Scientist: The target is a phage integrase N-terminal SAM-like domain-containing protein from bacteria: MTSLRQQMTDEMQLRGLASRTQQSYLNAVRQLAEYYHKPPDQISEEELRAYFLHLMKEKQLSPSSCRVAHYAIRFLYVHTLGQRWPDGLVVRPQMSIYTL

The starting nanobody, numbered sequentially along its chain, is: QVQLQESGGGLVQAGGSLRLSCAASGSTSGITRMGWYRQAPGKEREFVATITSNGNINYADSVKGRFTISRDNAKNTVYLQMNSLKPEDTAVYYCAVLVLVGGSPWDLALYWGQGTQVTVSS

The two are predicted to dock like this:
Amino acid sequence: MTSLRQQMTDEMQLRGLASRTQQSYLNAVRQLAEYYHKPPDQISEEELRAYFLHLMKEKQLSPSSCRVAHYAIRFLYVHTLGQRWPDGLVVRPQMSIYTL
Amino acid sequence: QVQLQESGGGLVQAGGSLRLSCAASGSTSGITRMGWYRQAPGKEREFVATITSNGNINYADSVKGRFTISRDNAKNTVYLQMNSLKPEDTAVYYCAVLVLVGGSPWDLALYWGQGTQVTVSS
Repeated sequence: MTSLRQQMTDEMQLRGLASRTQQSYLNAVRQLAEYYHKPPDQISEEELRAYFLHLMKEKQLSPSSCRVAHYAIRFLYVHTLGQRWPDGLVVRPQMSIYTL
Repeated sequence: QVQLQESGGGLVQAGGSLRLSCAASGSTSGITRMGWYRQAPGKEREFVATITSNGNINYADSVKGRFTISRDNAKNTVYLQMNSLKPEDTAVYYCAVLVLVGGSPWDLALYWGQGTQVTVSS
């Protein structure tokens, strides 16, 4: 038996993620779980989509902060739990369009 | 504490079928999901299928359409029906159970079974 938090930490360390990135990822998953008052592995695709919209529209986080949240939650599902990530869940930076 | 007992592995010819079972016992009231993972020799453990306590199901792309996960809530037992088996499915199959053990929704414990060997011959 291991904690899911520790399992995620071990996976991040095995992949060479920096200590600050590990803290950001764990904090992002904790915030998701607190937002819904649910274990993060029980949060549906629709709830995840709504959460990412909430971060962008209501909290107005920067594109980079939204990407950190997206990558952290994806890391939990894909690399820690070994599950497929839904094809429709994408956090896209708006800034690249402005340089045309 | 949660104890897991897997069964149903064995040797089968390609195209055949097997049904794996995993019974959870002990402090099972906090189970959030049950699932199956597999590990072939020399490879990383890979996800196969999972079912959550509210009935959400996920499969690895490699097994969709061939494998079916189901759960008997009364028995705290998860099943994996494996059809159209291929030699590439040869692995040790592990039951995994995720349990909420604390007051925070992030306080989750992961339990693993001992594994059951599945061998698919040509």

Colleague: All structures and outcomes here are computed predictions, with no experimental testing behind them.

Scientist: What does mutating the binder's leucine 110 to valine, in CDR3, do?

Colleague: Predicted binding is about the same. Valine keeps the backbone hydrogen bond to the target's Thr2 and adds contact with its Leu4 and Gln7, while the binder's Leu98 loses touch with Leu4. The starting design remains the reference, our best so far.

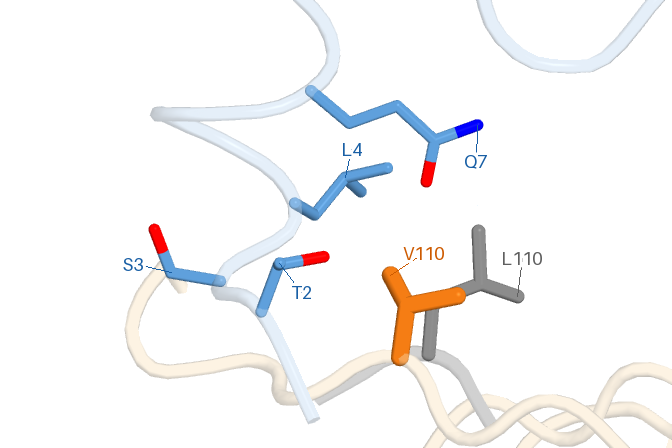
Leucine 110 to valine beside target Thr2, Leu4 and Gln7, with the old side chain gray, the new one orange and target residues blue. The close-ups each come from a single predicted structure, whose polar contacts are dashed; the text goes by what most predictions agree on, which may be fewer bonds.

Scientist: And tryptophan 106 to glutamine, in the same loop?

Colleague: Predicted binding is far weaker. Tryptophan nestles among the target's Leu4, Arg5, Met8, Val29, Arg30 and Pro40, whereas the glutamine candidate has no reliable placement. A smaller, polar side chain probably cannot fill that largely hydrophobic pocket.

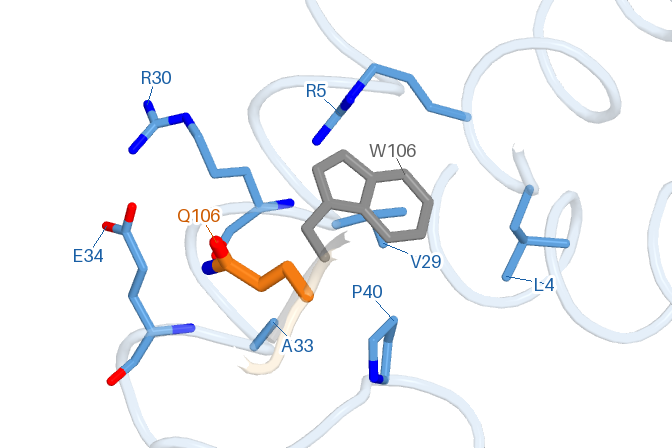
Tryptophan 106 to glutamine, overlaid on the earlier design's pose, near target Leu4, Arg5, Val29 and Arg30.

Scientist: What about its neighbor, aspartate 107 to tyrosine?

Colleague: That gives much weaker predicted binding. Aspartate forms a salt bridge with Arg5 on a target helix, and with tyrosine the binding mode becomes uncertain. Losing the negative charge is a likely cause, though added bulk may contribute.

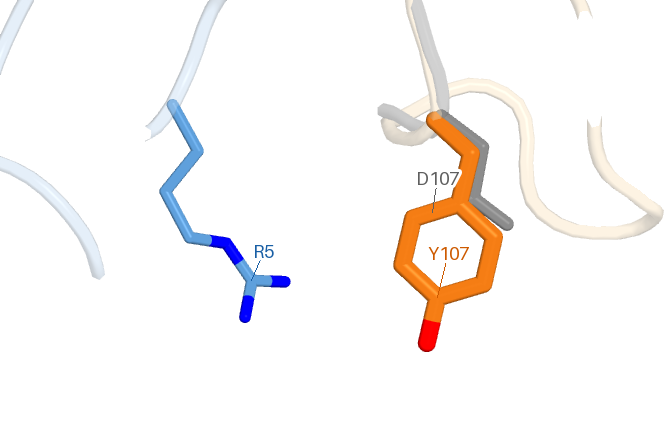
Aspartate 107 to tyrosine beside target Arg5.

Scientist: In CDR2, how does threonine 52 to serine fare?

Colleague: Predicted binding hardly changes, so the reference stays. Threonine only grazes the target's Asp41 and Gln42, and serine grazes just Gln42. The binder's Arg33 also loses its hydrogen bond to target Gln83, at little apparent cost.

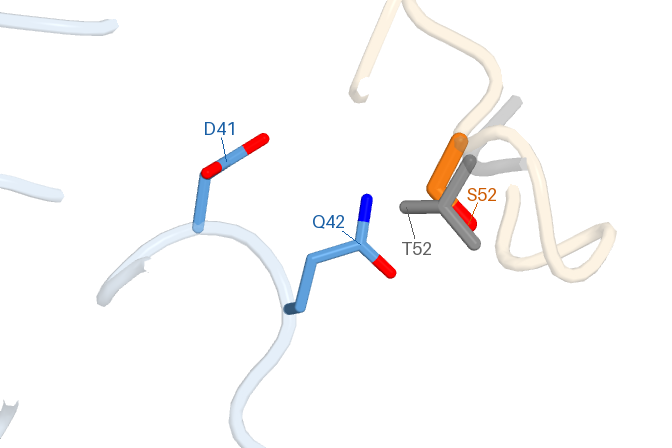
Threonine 52 to serine near target Asp41 and Gln42.

Scientist: What happens with leucine 108 to glutamate, in CDR3?

Colleague: Binding is predicted to be far weaker. Leucine rests against the target's Leu4, Pro39 and Pro40 and makes a backbone hydrogen bond with Leu4. The glutamate candidate cannot be placed with confidence. A charge presumably suits this nonpolar patch poorly, especially near the target's Asp41.

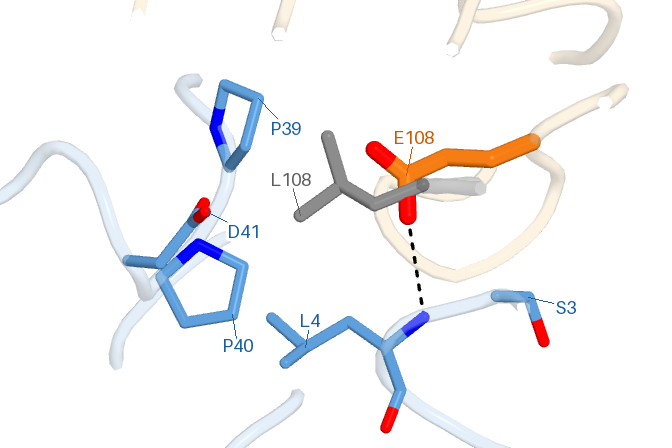
Leucine 108 to glutamate among target Leu4, Pro39, Pro40 and Asp41.

Scientist: And proline 105 to isoleucine, also in CDR3?

Colleague: Predicted binding becomes much weaker. Proline lies against the target's Ala33, Lys38 and Pro39, where a helix gives way to a loop. Isoleucine yields no dependable arrangement. Its branching close to the backbone may fit badly here.

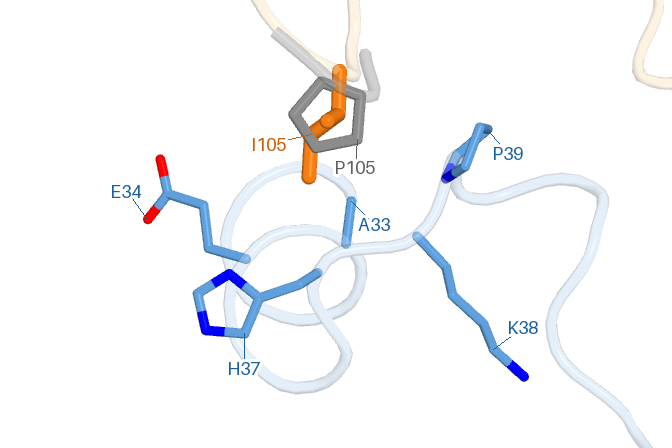
Proline 105 to isoleucine near target Ala33, Lys38 and Pro39.

Scientist: How about proline 105 to tyrosine?

Colleague: Predicted binding is stronger, and this candidate becomes the reference. Tyrosine keeps proline's contacts, reaches the target's His37 and hydrogen bonds to its backbone. A flat ring with a polar tip seems to suit this surface. Elsewhere, the binder's Asn58 now touches target Gln83.

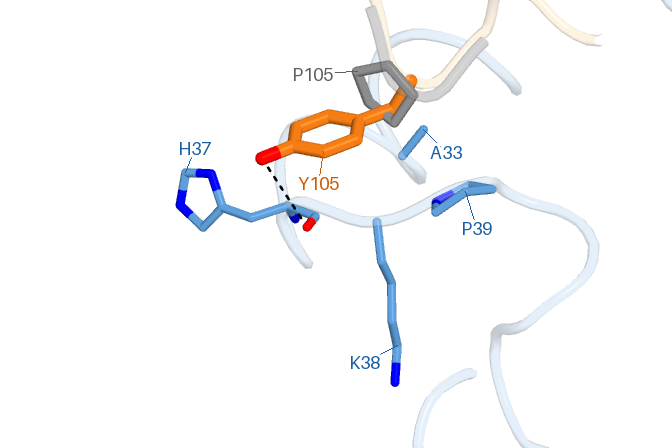
Proline 105 to tyrosine with target Ala33, His37, Lys38 and Pro39.

Scientist: In CDR1, what does threonine 32 to valine do?

Colleague: It makes predicted binding far weaker. Threonine sits against the target's Pro39 and Gln42, hydrogen bonding to Asp41 and, through its backbone, to Gln42. With valine, the complex has no trustworthy structure. The two side chains are similar in shape, which points to the missing hydroxyl.

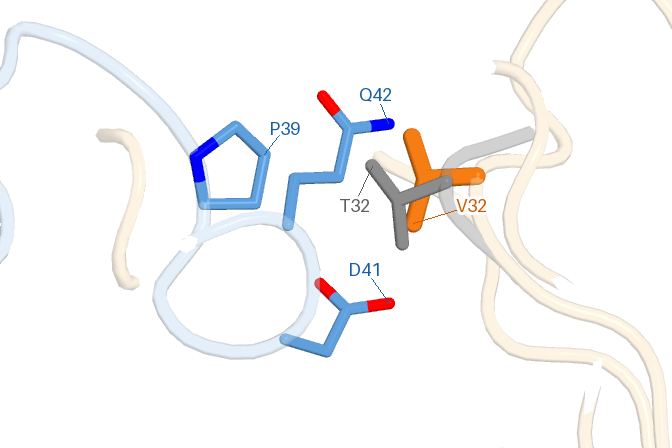
Threonine 32 to valine beside target Pro39, Asp41 and Gln42.

Scientist: What about tryptophan 106 to phenylalanine?

Colleague: Much weaker binding is predicted. Phenylalanine stays in the pocket and picks up the target's Leu26, but loses the contacts with Met8 and Leu76 and the backbone hydrogen bond to Arg5 that tryptophan has in this reference. Together with glutamine, this suggests the pocket needs the full double ring.

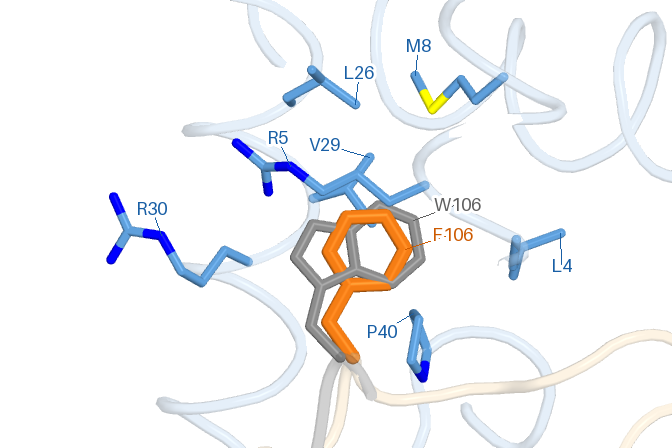
Tryptophan 106 to phenylalanine among target Leu4, Met8, Leu26 and Val29.

Scientist: And asparagine 58 to threonine, in CDR2?

Colleague: Predicted binding is weaker. Asparagine touches the target's Gln83, while threonine, perhaps too short, makes no lasting contact. The binder's Asn54 also loses a hydrogen bond to the backbone of target Gln42.

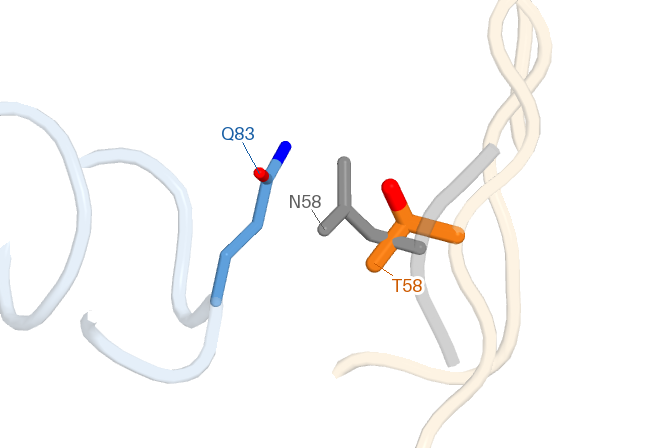
Asparagine 58 to threonine near target Gln83.

Scientist: How does asparagine 58 to tyrosine compare?

Colleague: Here predicted binding is stronger, so Tyr58 joins Tyr105 in the reference. Tyrosine meets the same target residue, Gln83, possibly with a broader face. The binder's Trp106 also gains a hydrogen bond to the backbone of target Leu26, so the benefit may be partly indirect.

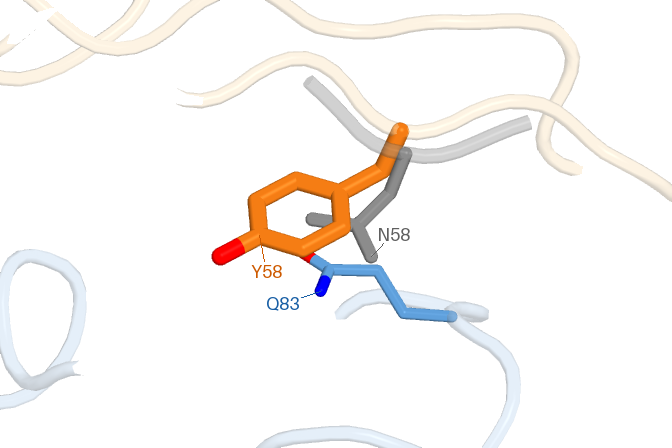
Asparagine 58 to tyrosine beside target Gln83.

Scientist: What if we now mutate tyrosine 105 to proline?

Colleague: The prediction is weaker binding. Proline touches the same target residues but cannot donate the hydrogen bond to His37. The bonds from the binder's Asn54 and Trp106 to the backbones of target Gln42 and Leu26 vanish too, suggesting tyrosine helps seat the wider interface.

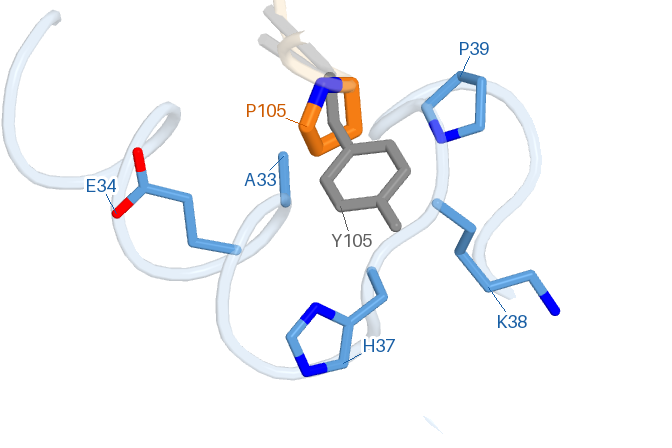
Tyrosine 105 to proline with target Ala33, His37, Lys38 and Pro39.

Scientist: And leucine 108 to phenylalanine?

Colleague: Predicted binding turns far weaker. Leucine's fit against the target's Leu4, Pro39 and Pro40 gives way to an uncertain placement. Phenylalanine is hydrophobic too, so its ring may simply be too bulky.

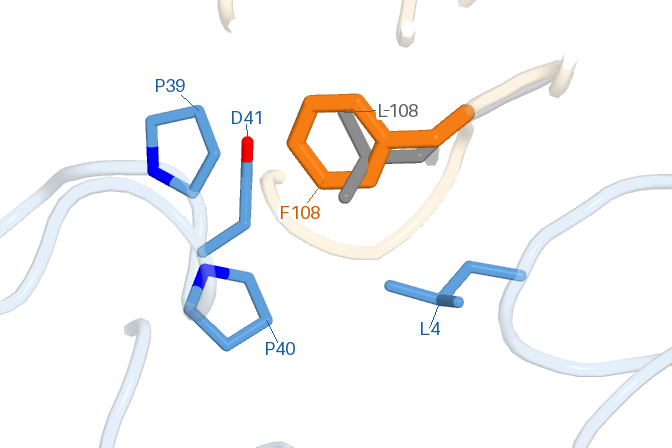
Leucine 108 to phenylalanine among target Leu4, Pro39 and Pro40.

Scientist: What does leucine 98 to valine do, near the start of CDR3?

Colleague: It gives stronger predicted binding, and the reference now carries Val98, Tyr58 and Tyr105. Leucine presses on the target's Leu4 and Asp41, whereas valine only brushes Asp41. The contacts don't explain the gain, though relief of crowding is possible.

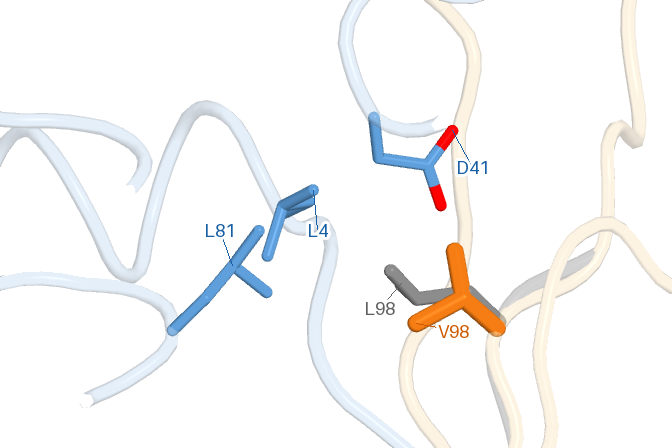
Leucine 98 to valine near target Leu4, Asp41 and Leu81.

Scientist: How about leucine 110 to tryptophan?

Colleague: Binding is expected to be much weaker. Tryptophan keeps the backbone bond to the target's Thr2, adds contact with Leu4, Gln7 and Leu81, and hydrogen bonds to Gln7. However, the binder's Tyr37 no longer leans on target Leu81, nor Trp106 on target Arg30. Since valine is tolerated, the large ring probably displaces more valuable contacts.

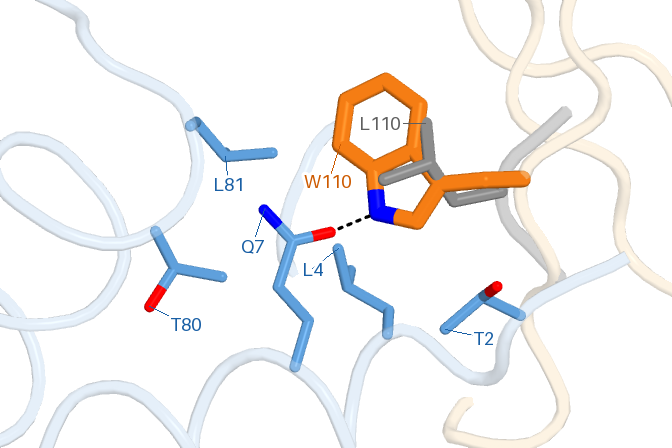
Leucine 110 to tryptophan with target Thr2, Leu4, Gln7 and Leu81.

Scientist: And leucine 100 to phenylalanine, also in CDR3?

Colleague: Predicted binding comes out weaker. Both side chains touch the target's Pro39, but the binder's Tyr105 loses its hydrogen bond to target His37. The larger ring may nudge the tyrosine out of position.

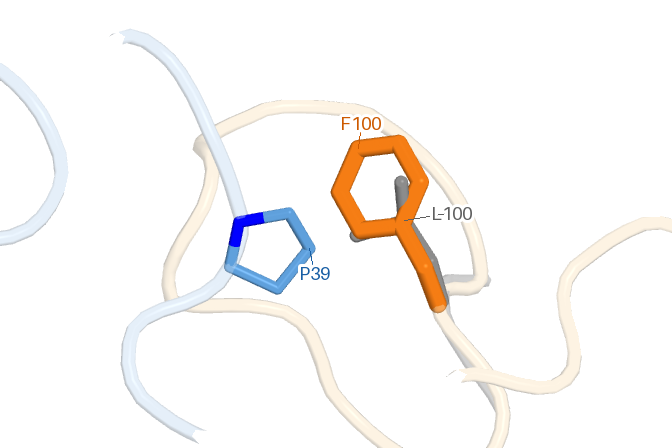
Leucine 100 to phenylalanine beside target Pro39.

Scientist: What happens with leucine 108 to isoleucine?

Colleague: Far weaker binding is predicted. Where leucine fits against the target's Leu4, Pro39 and Pro40, isoleucine leaves the binding mode unresolved. Their size and hydrophobicity match, so alongside glutamate and phenylalanine this implies a need for leucine's particular shape.

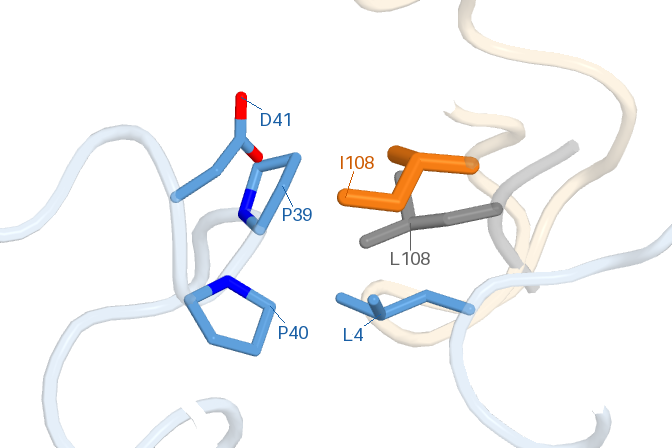
Leucine 108 to isoleucine among target Leu4, Pro39 and Pro40.

Scientist: And tyrosine 105 to proline, with Val98 now present?

Colleague: Predicted binding is much weaker. Proline keeps the target's Ala33, Lys38 and Pro39 but loses both the contact and the hydrogen bond with His37. That may contribute to the larger penalty in this background.

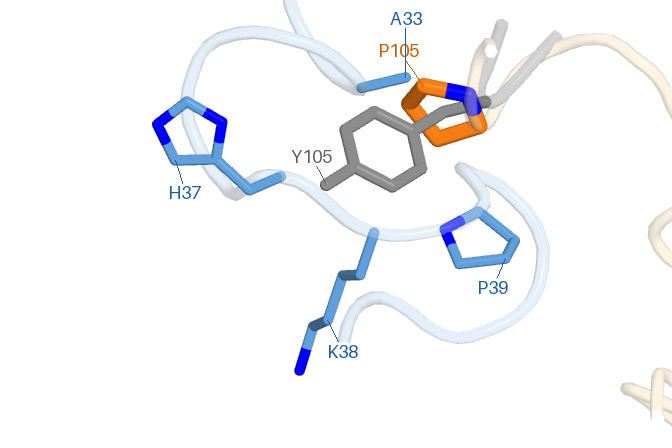
Tyrosine 105 to proline near target Ala33, His37, Lys38 and Pro39.

Scientist: Which design is best overall?

Colleague: The one combining proline 105 to tyrosine, asparagine 58 to tyrosine and leucine 98 to valine. Its modelled interface is confident, and its predicted binding is far stronger than the starting design's: QVQLQESGGGLVQAGGSLRLSCAASGSTSGITRMGWYRQAPGKEREFVATITSNGNIYYADSVKGRFTISRDNAKNTVYLQMNSLKPEDTAVYYCAVVVLVGGSYWDLALYWGQGTQVTVSS

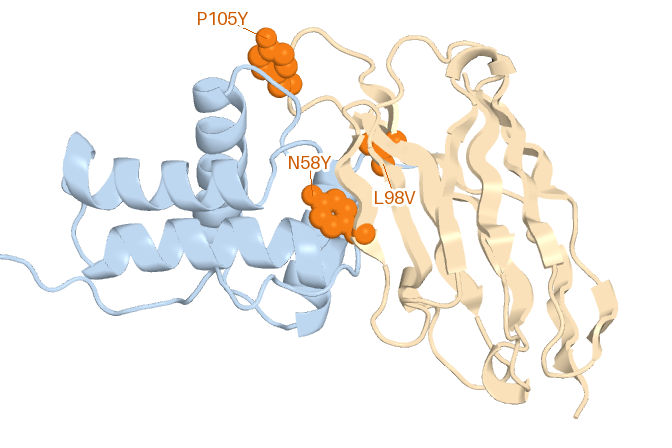
The final complex, with the target pale blue, the binder pale orange and side chains that differ from the start as orange spheres.

Scientist: So what does this target want from a binder?

Colleague: The predictions favor a closely fitted CDR3. Trp106 fills the pocket between the target's helices, Asp107 offers a negative charge to target Arg5, and Leu108 fits against target Leu4, Pro39 and Pro40. Tyr105 adds a ring and a hydrogen bond at target His37. Outside that loop, they favor the hydroxyl of Thr32 facing target Asp41 and the ring of Tyr58 against target Gln83. The binder's Arg33 and Asp61 form salt bridges with target Asp41 and Arg84, and its framework Tyr37 and Phe47 cover target Leu81 to Gln83, though no candidate probes those positions.

Modest aliphatic side chains are favored at binder positions 98, 100 and 110. The predictions argue against large rings at 100, 108 and 110, a smaller residue at 106, and proline or isoleucine at 105. They also warn against lookalikes such as valine at 32 or isoleucine at 108, and against adding contacts at the expense of existing ones.